The target is a cupin from Bacillaceae, possibly a single domain of the protein: MKLLSFQVESGRLITDFGSDFVHQLVTRFEGEAAVSLVHLPPGGTIGMHEARVPQLMIVCCGSAEVCGSNSRFSSVKAGDAAFWTTGERHETISDEGMTALILESPVLKEQDFKL

The starting design is a 94-residue minibinder: SLEAVMEELKRLFRELREAFRNYDPNDPESGERIERLLREIAAVLRRNGLVTPEIREVLSSAGGADVDELQQLAKELRRLVFAELVARRARQAQ

The two are predicted to dock like this:
Amino acid sequence: MKLLSFQVESGRLITDFGSDFVHQLVTRFEGEAAVSLVHLPPGGTIGMHEARVPQLMIVCCGSAEVCGSNSRFSSVKAGDAAFWTTGERHETISDEGMTALILESPVLKEQDFKL
Amino acid sequence: SLEAVMEELKRLFRELREAFRNYDPNDPESGERIERLLREIAAVLRRNGLVTPEIREVLSSAGGADVDELQQLAKELRRLVFAELVARRARQAQ
């Protein structure tokens, strides 16, 4: 499992045409992908299972704890992400609830994500 | 306050998860730690008026359960407790 941060501090402020937003490129690739949302209620879980393809989970709101192959849980909150490789066993739990965006693609690699 | 109770219960459930992970049937203290943490969680719930009918049912089912059953009951307990805490926080914010 790799923990990633897409917090505002790692993005770029865009002011073109009177804008005031921070842009953060998550990734760029060519290939098939599935993009989905996962909604965990308070006390909810995504049970332990293997990743069928490389998977990036980006926390959009709320918080969770995640683990990978070592079964050690790490905390993630909005702007944080976790990456799992093919075959990696992983689990997600949320005390207060969480919504995350899931990007799955056989072409994703760990080195595709800067820092 | 509700936030203080939430933080205490988060800590206790994290300790309980670790206690199940470290359970050793050859070490009686590992089982005793699980039981102590469950009693402590139950005590926090009772003194804060958080024992719903569903929570009471899970707590009563823990008596006499083996470690595997206890782990499943603890998972259900966590779900019920945090659903109730988040619901109360939402009502308090209104």

The site is a patch of strands and loops, met by the binder's helices 1 and 4. From helix 1, Met6 and Lys10 lie against target Glu96, Arg17 reaches Glu65, Phe73 and Ile93, and Arg21 sits by the Asn70–Arg72 stretch. Helix 4 covers target Pro42, Gly43 and Asp95, with Arg89 pairing with Glu96. Every structure and every effect on binding described here is predicted by computation, not measured. Each variant is compared with the parent, the best design up to that point.

Arg79→Lys, in binder helix 4, leaves the ranking essentially unchanged. Lysine rests against target Gly43 as arginine does, so this contact seems not to need a guanidinium group. The parent keeps Arg79.

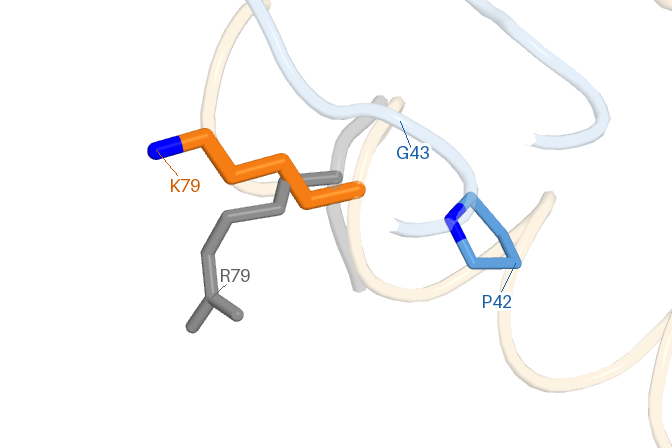
Arg79→Lys beside target Pro42 and Gly43, with the old side chain in gray, the new one in orange and target residues in blue. Each close-up shows one of several predicted models, with close polar atoms joined by dashes; only those that persist from model to model count as bonds in the text.

Phe82→His/Val86→Phe ranks lower. In the parent, Phe82 lies against target Pro42 and Asp95, and Val86 against Pro42. The variant cannot be placed reliably on the target, so its contacts are unknown. A more polar ring at 82 or extra bulk at 86 could be responsible.

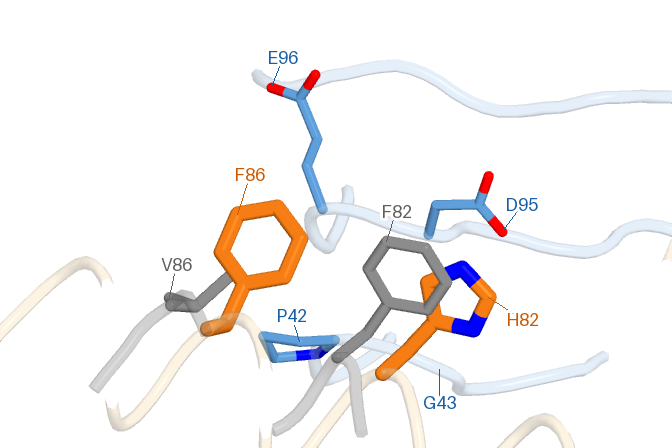
Phe82→His/Val86→Phe with target Pro42, Gly43, Asp95 and Glu96.

Met6→Val/Arg17→Trp/Phe82→Tyr is less likely to bind, by the model, and has no dependable docked position. The replacements disturb Met6 on target Glu96, Phe82 on Pro42 and Asp95, and Arg17, which forms a salt bridge with Glu65 while touching Phe73 and Ile93. Tryptophan cannot make that bridge, but any of the three could be at fault.

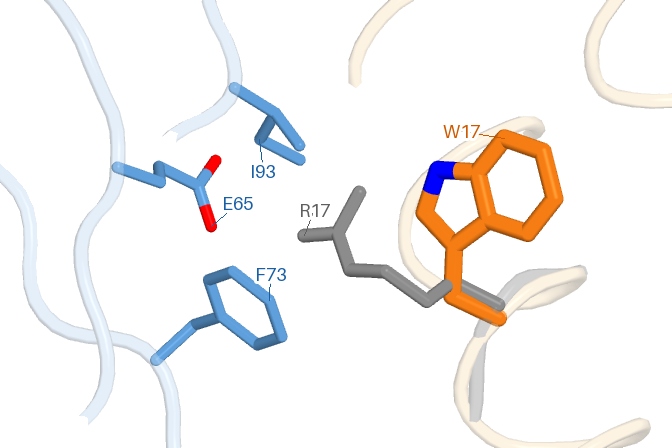
Arg17→Trp near target Glu65, Phe73 and Ile93, with the variant superposed on the parent's pose.

Arg79→Gln makes no appreciable difference to predicted binding. The neutral glutamine still leans on target Gly43, suggesting that the positive charge here is dispensable too. The parent stays as it is.

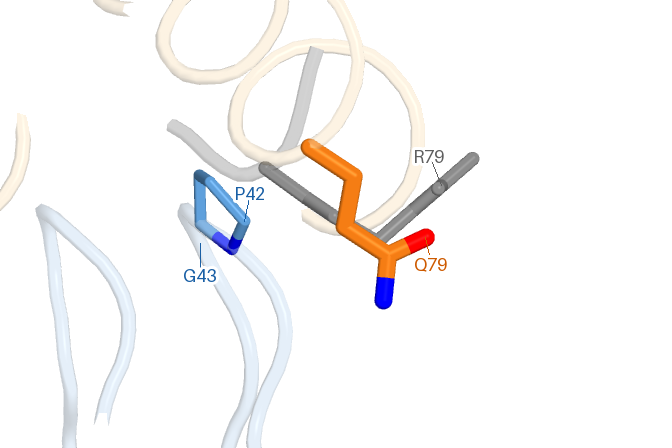
Arg79→Gln beside target Pro42 and Gly43.

Ala83→Val/Val86→Ile is computed to be unfavorable. Both positions face target Pro42, which Ala83 only grazes and Val86 contacts properly. The variant's placement is uncertain, but since both side chains grow while staying hydrophobic, crowding around the proline is a reasonable guess.

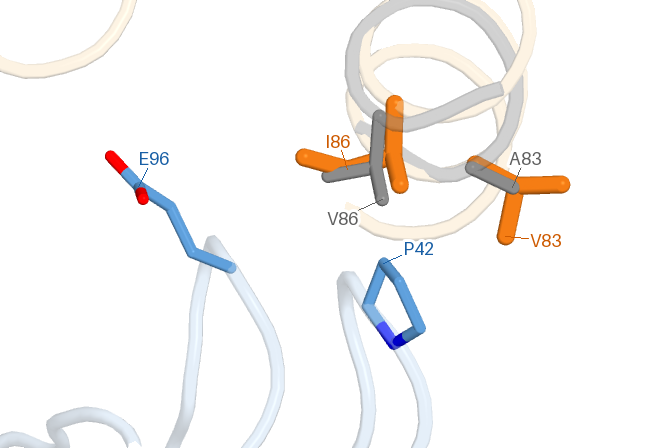
Ala83→Val/Val86→Ile with target Pro42 and Glu96.

With Arg17→His/Arg79→Tyr/Ala83→Leu, predicted binding is weaker. Histidine is shorter than arginine and mostly uncharged, a poor substitute in the bridge to target Glu65, while the other two replacements put bulky groups by Gly43 and Pro42. No trustworthy complex emerges to tell these effects apart, and the parent is still the starting design.

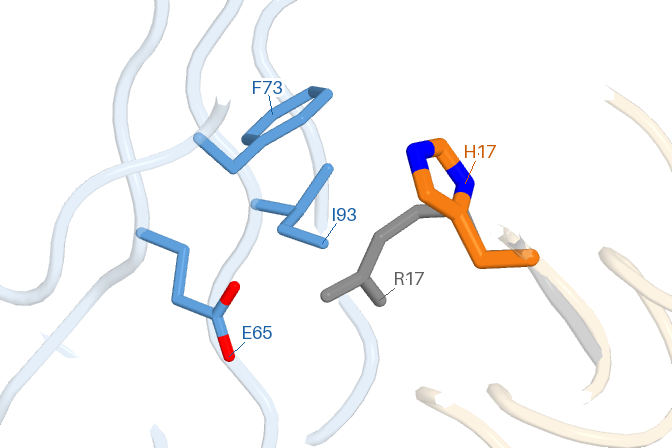
Arg17→His near target Glu65, Phe73 and Ile93, with the variant overlaid on the parent's pose.

Gln71→Tyr, in helix 4, ranks higher and becomes the parent. Neither side chain makes a persistent contact with the target, so direct contacts do not explain the gain. Further along the helix, Arg79 acquires a hydrogen bond to the backbone of target Pro42, which may reflect a small shift in how the helix sits.

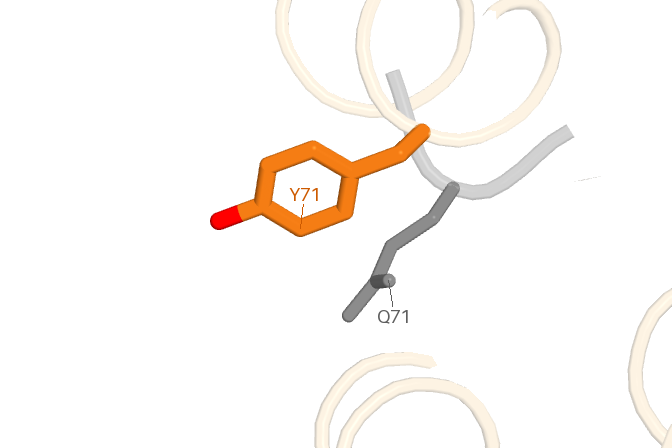
Gln71→Tyr, with no target residue near enough to be drawn.

The modelled interface improves with Lys75→Leu/Arg78→His, and both replacements are carried forward. Lys75 has no lasting partner, whereas leucine brushes target Gly43, Thr45 and Glu91. His78 keeps the arginine's contact and backbone hydrogen bond with target Gly43, gives up the bond to the Ser94 backbone, and exchanges the salt bridge with Asp95 for a hydrogen bond and close packing.

Binder Tyr71 now also hydrogen-bonds to target Glu91, while the Arg79 bond to Pro42 and a salt bridge from binder Arg14 to Glu65 disappear. The shorter side chains may let helix 4 settle more comfortably on the strands, though this comparison cannot divide the credit between them.

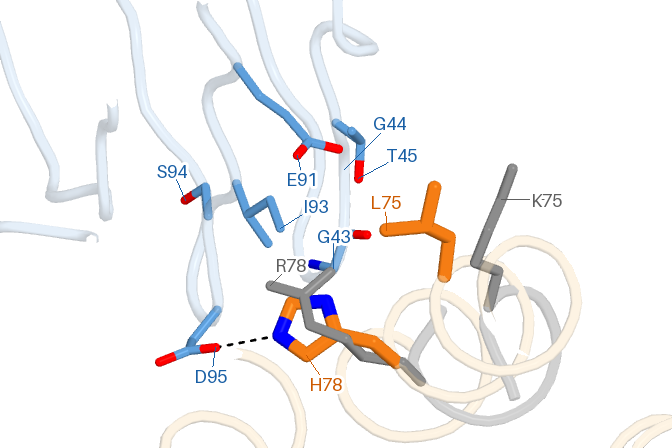
Lys75→Leu/Arg78→His among target Gly43, Gly44, Thr45, Glu91, Ile93, Ser94 and Asp95.

Val86→Lys ranks far lower, and the model can no longer dock the binder with confidence. Valine offers target Pro42 a compact nonpolar surface. A long, charged side chain is presumably a poor match for the proline ring, even with the acidic Glu96 nearby.

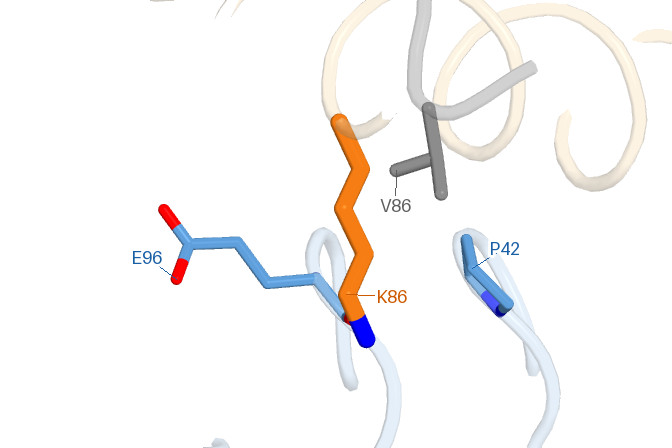
Val86→Lys with target Pro42 and Glu96.

Arg21→Ala, in helix 1, makes predicted binding much stronger and gives the next parent. Arg21 lies against target Ser71 and Arg72, bringing two positive charges together. Alanine still touches Arg72 without the charge, and relief of that repulsion is the likely source of the gain.

The rest of the interface adjusts. Binder Asn22 hydrogen-bonds to Arg72, Arg14 recovers its bridge to Glu65, and Leu75 settles onto Ile93. Packing is lost between Arg17 and target Ile93, His78 and Asp95, and Phe82 and Pro42.

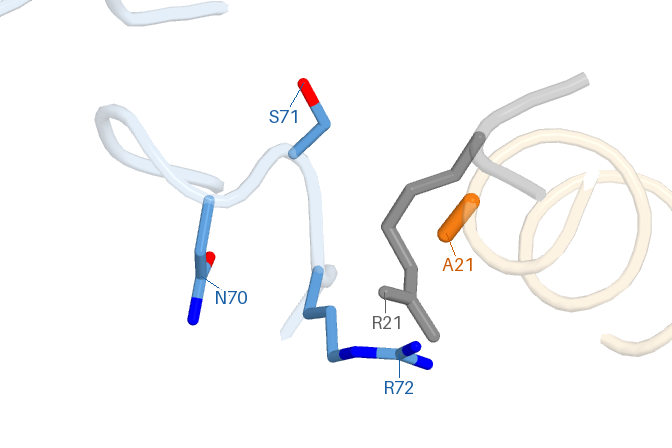
Arg21→Ala beside target Asn70, Ser71 and Arg72.

Ala83→Gly is computed to be about neutral and is not kept. Both residues make only glancing contact with target Pro42, so the methyl group appears to contribute little.

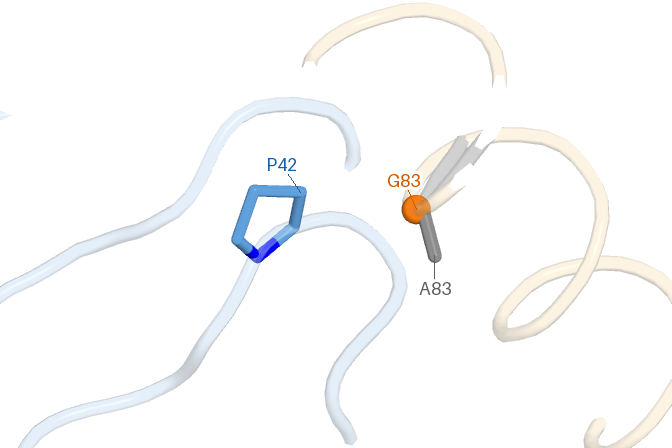
Ala83→Gly next to target Pro42.

Ala83→Leu ranks lower than the parent. Leucine makes fuller contact with target Pro42, and binder His78 regains its packing against Asp95, so the contacts alone do not account for the loss. Given that glycine is tolerated and the earlier variants with valine or leucine here also rank lower, this position probably has little room.

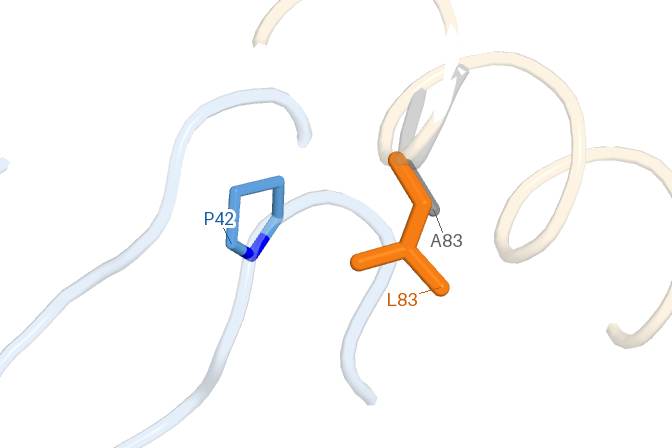
Ala83→Leu next to target Pro42.

With Glu76→Gln/Val86→Tyr, the modelled interface deteriorates. Position 76 stays clear of the target either way. Tyr86 keeps the contact with target Pro42 and extends to Glu96, while binder Met6 and Lys10 lose their hold on that glutamate, including the Lys10 salt bridge. The ring may be displacing helix 1 from its partner, although an effect of Gln76 cannot be excluded.

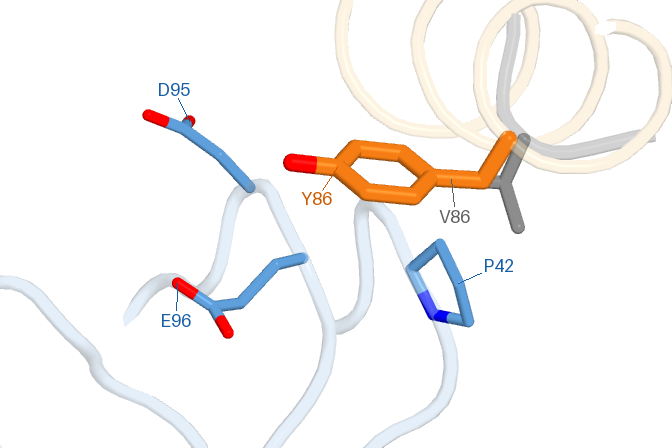
Val86→Tyr with target Pro42, Asp95 and Glu96.

Phe82→Ala is far less likely to bind, by the model, and leaves no well-defined complex. In the parent, the ring's only steady target partner is Asp95, so the loss is larger than its contacts would suggest. It probably fills space at the interface and may support neighboring side chains, which a methyl group cannot do.

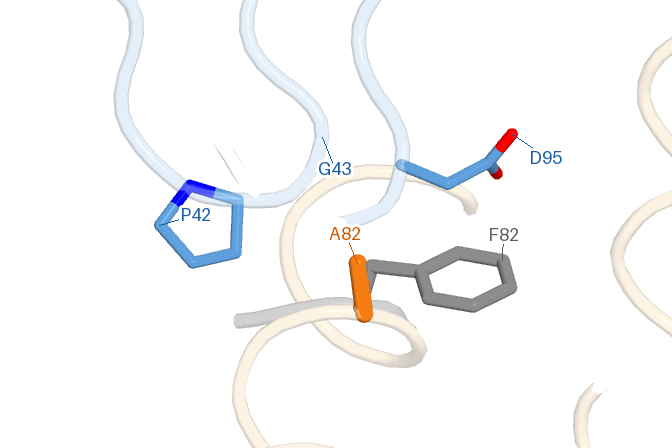
Phe82→Ala with target Pro42, Gly43 and Asp95.

Predicted binding is much weaker with Arg14→Asn/Arg89→His. Each arginine forms a salt bridge with a target glutamate, Arg14 with Glu65 and Arg89 with Glu96. Asn14 only just reaches its partner, and His89 has no regular contact at all. Length and positive charge seem to matter at these acidic spots, though the share of each replacement is unknown.

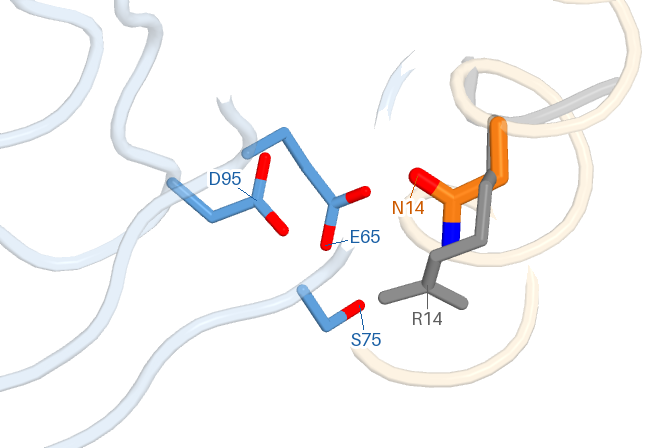
Arg14→Asn near target Glu65, Ser75 and Asp95.

Arg79→Lys, now in the current parent, again ranks about level. Lysine only skims target Pro42 and Gly43, and binder His78 loses a contact with Ile93, with no clear net effect. Arg79 is retained.

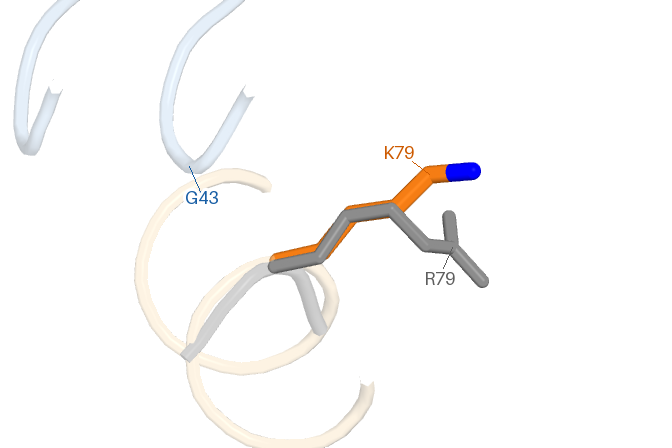
Arg79→Lys beside target Gly43.

Asn22→Asp/Glu40→Arg/Ala42→Gly is computed to be favorable, and all three replacements enter the parent. Asp22 turns the hydrogen bond with target Arg72 into a salt bridge, while binder positions 40 and 42, in helix 2, make no sustained target contact before or after. The new charge pair is the most natural explanation, and agrees with the result at position 21, but it is not tested alone.

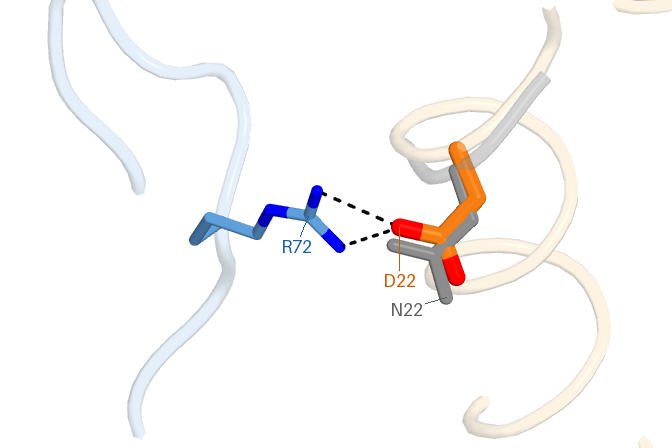
Asn22→Asp beside target Arg72.

Leu75→Lys ranks lower. Lysine trades the leucine's nonpolar contact with target Ile93 for a salt bridge to Glu91. Binder His78 loses both its hydrogen bond to the Gly43 backbone and its contact with Ile93, though it now presses on Asp95, and Arg14 gains a hydrogen bond to target Ser75. An exposed ion pair apparently does not repay the lost packing and backbone bond, and Leu75 stays.

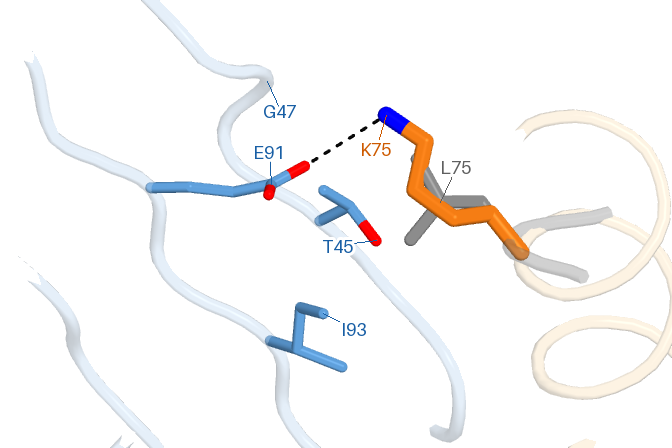
Leu75→Lys among target Thr45, Gly47, Glu91 and Ile93.

The best design overall carries Arg21→Ala/Asn22→Asp/Glu40→Arg/Ala42→Gly/Gln71→Tyr/Lys75→Leu/Arg78→His. It ranks far higher than the start, and its interface is predicted with confidence. Its sequence is: SLEAVMEELKRLFRELREAFADYDPNDPESGERIERLLRRIGAVLRRNGLVTPEIREVLSSAGGADVDELYQLALELHRLVFAELVARRARQAQ

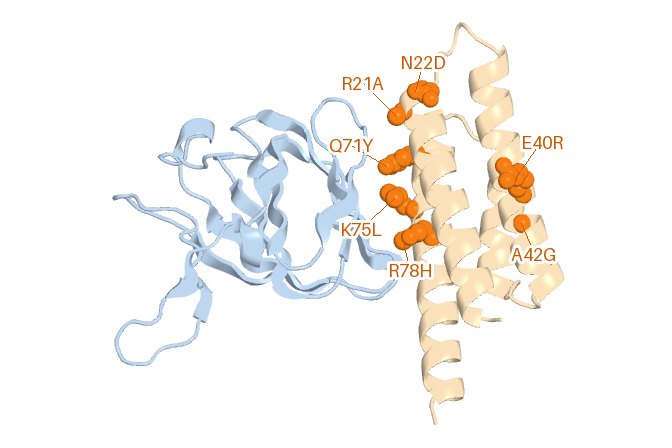
The final complex, with the target in pale blue, the binder in pale orange and side chains that differ from the start as orange spheres.

The predictions favor a binder that matches this target's local charges. Near target Arg72, that means a small neutral residue at binder position 21 and probably an acid at 22, with no arginine opposing the target's own. The glutamates appear to want long basic side chains: Arg14 for Glu65, and Lys10 and Arg89 for Glu96, with Met6 alongside. Arg17 lies on target Phe73 in the final model, but is never varied alone.

Along helix 4, the predictions favor tyrosine at 71, which ends up hydrogen-bonded to target Glu91, and leucine over lysine at 75, against Ile93. Histidine fits at 78, where it bonds to Asp95 and the Gly43 backbone. Phe82 and Val86 are best kept, since every variant that replaces either ranks lower, while position 79 accepts arginine, lysine or glutamine. Around target Pro42, the things to avoid are added bulk at 83 and a large or charged residue at 86.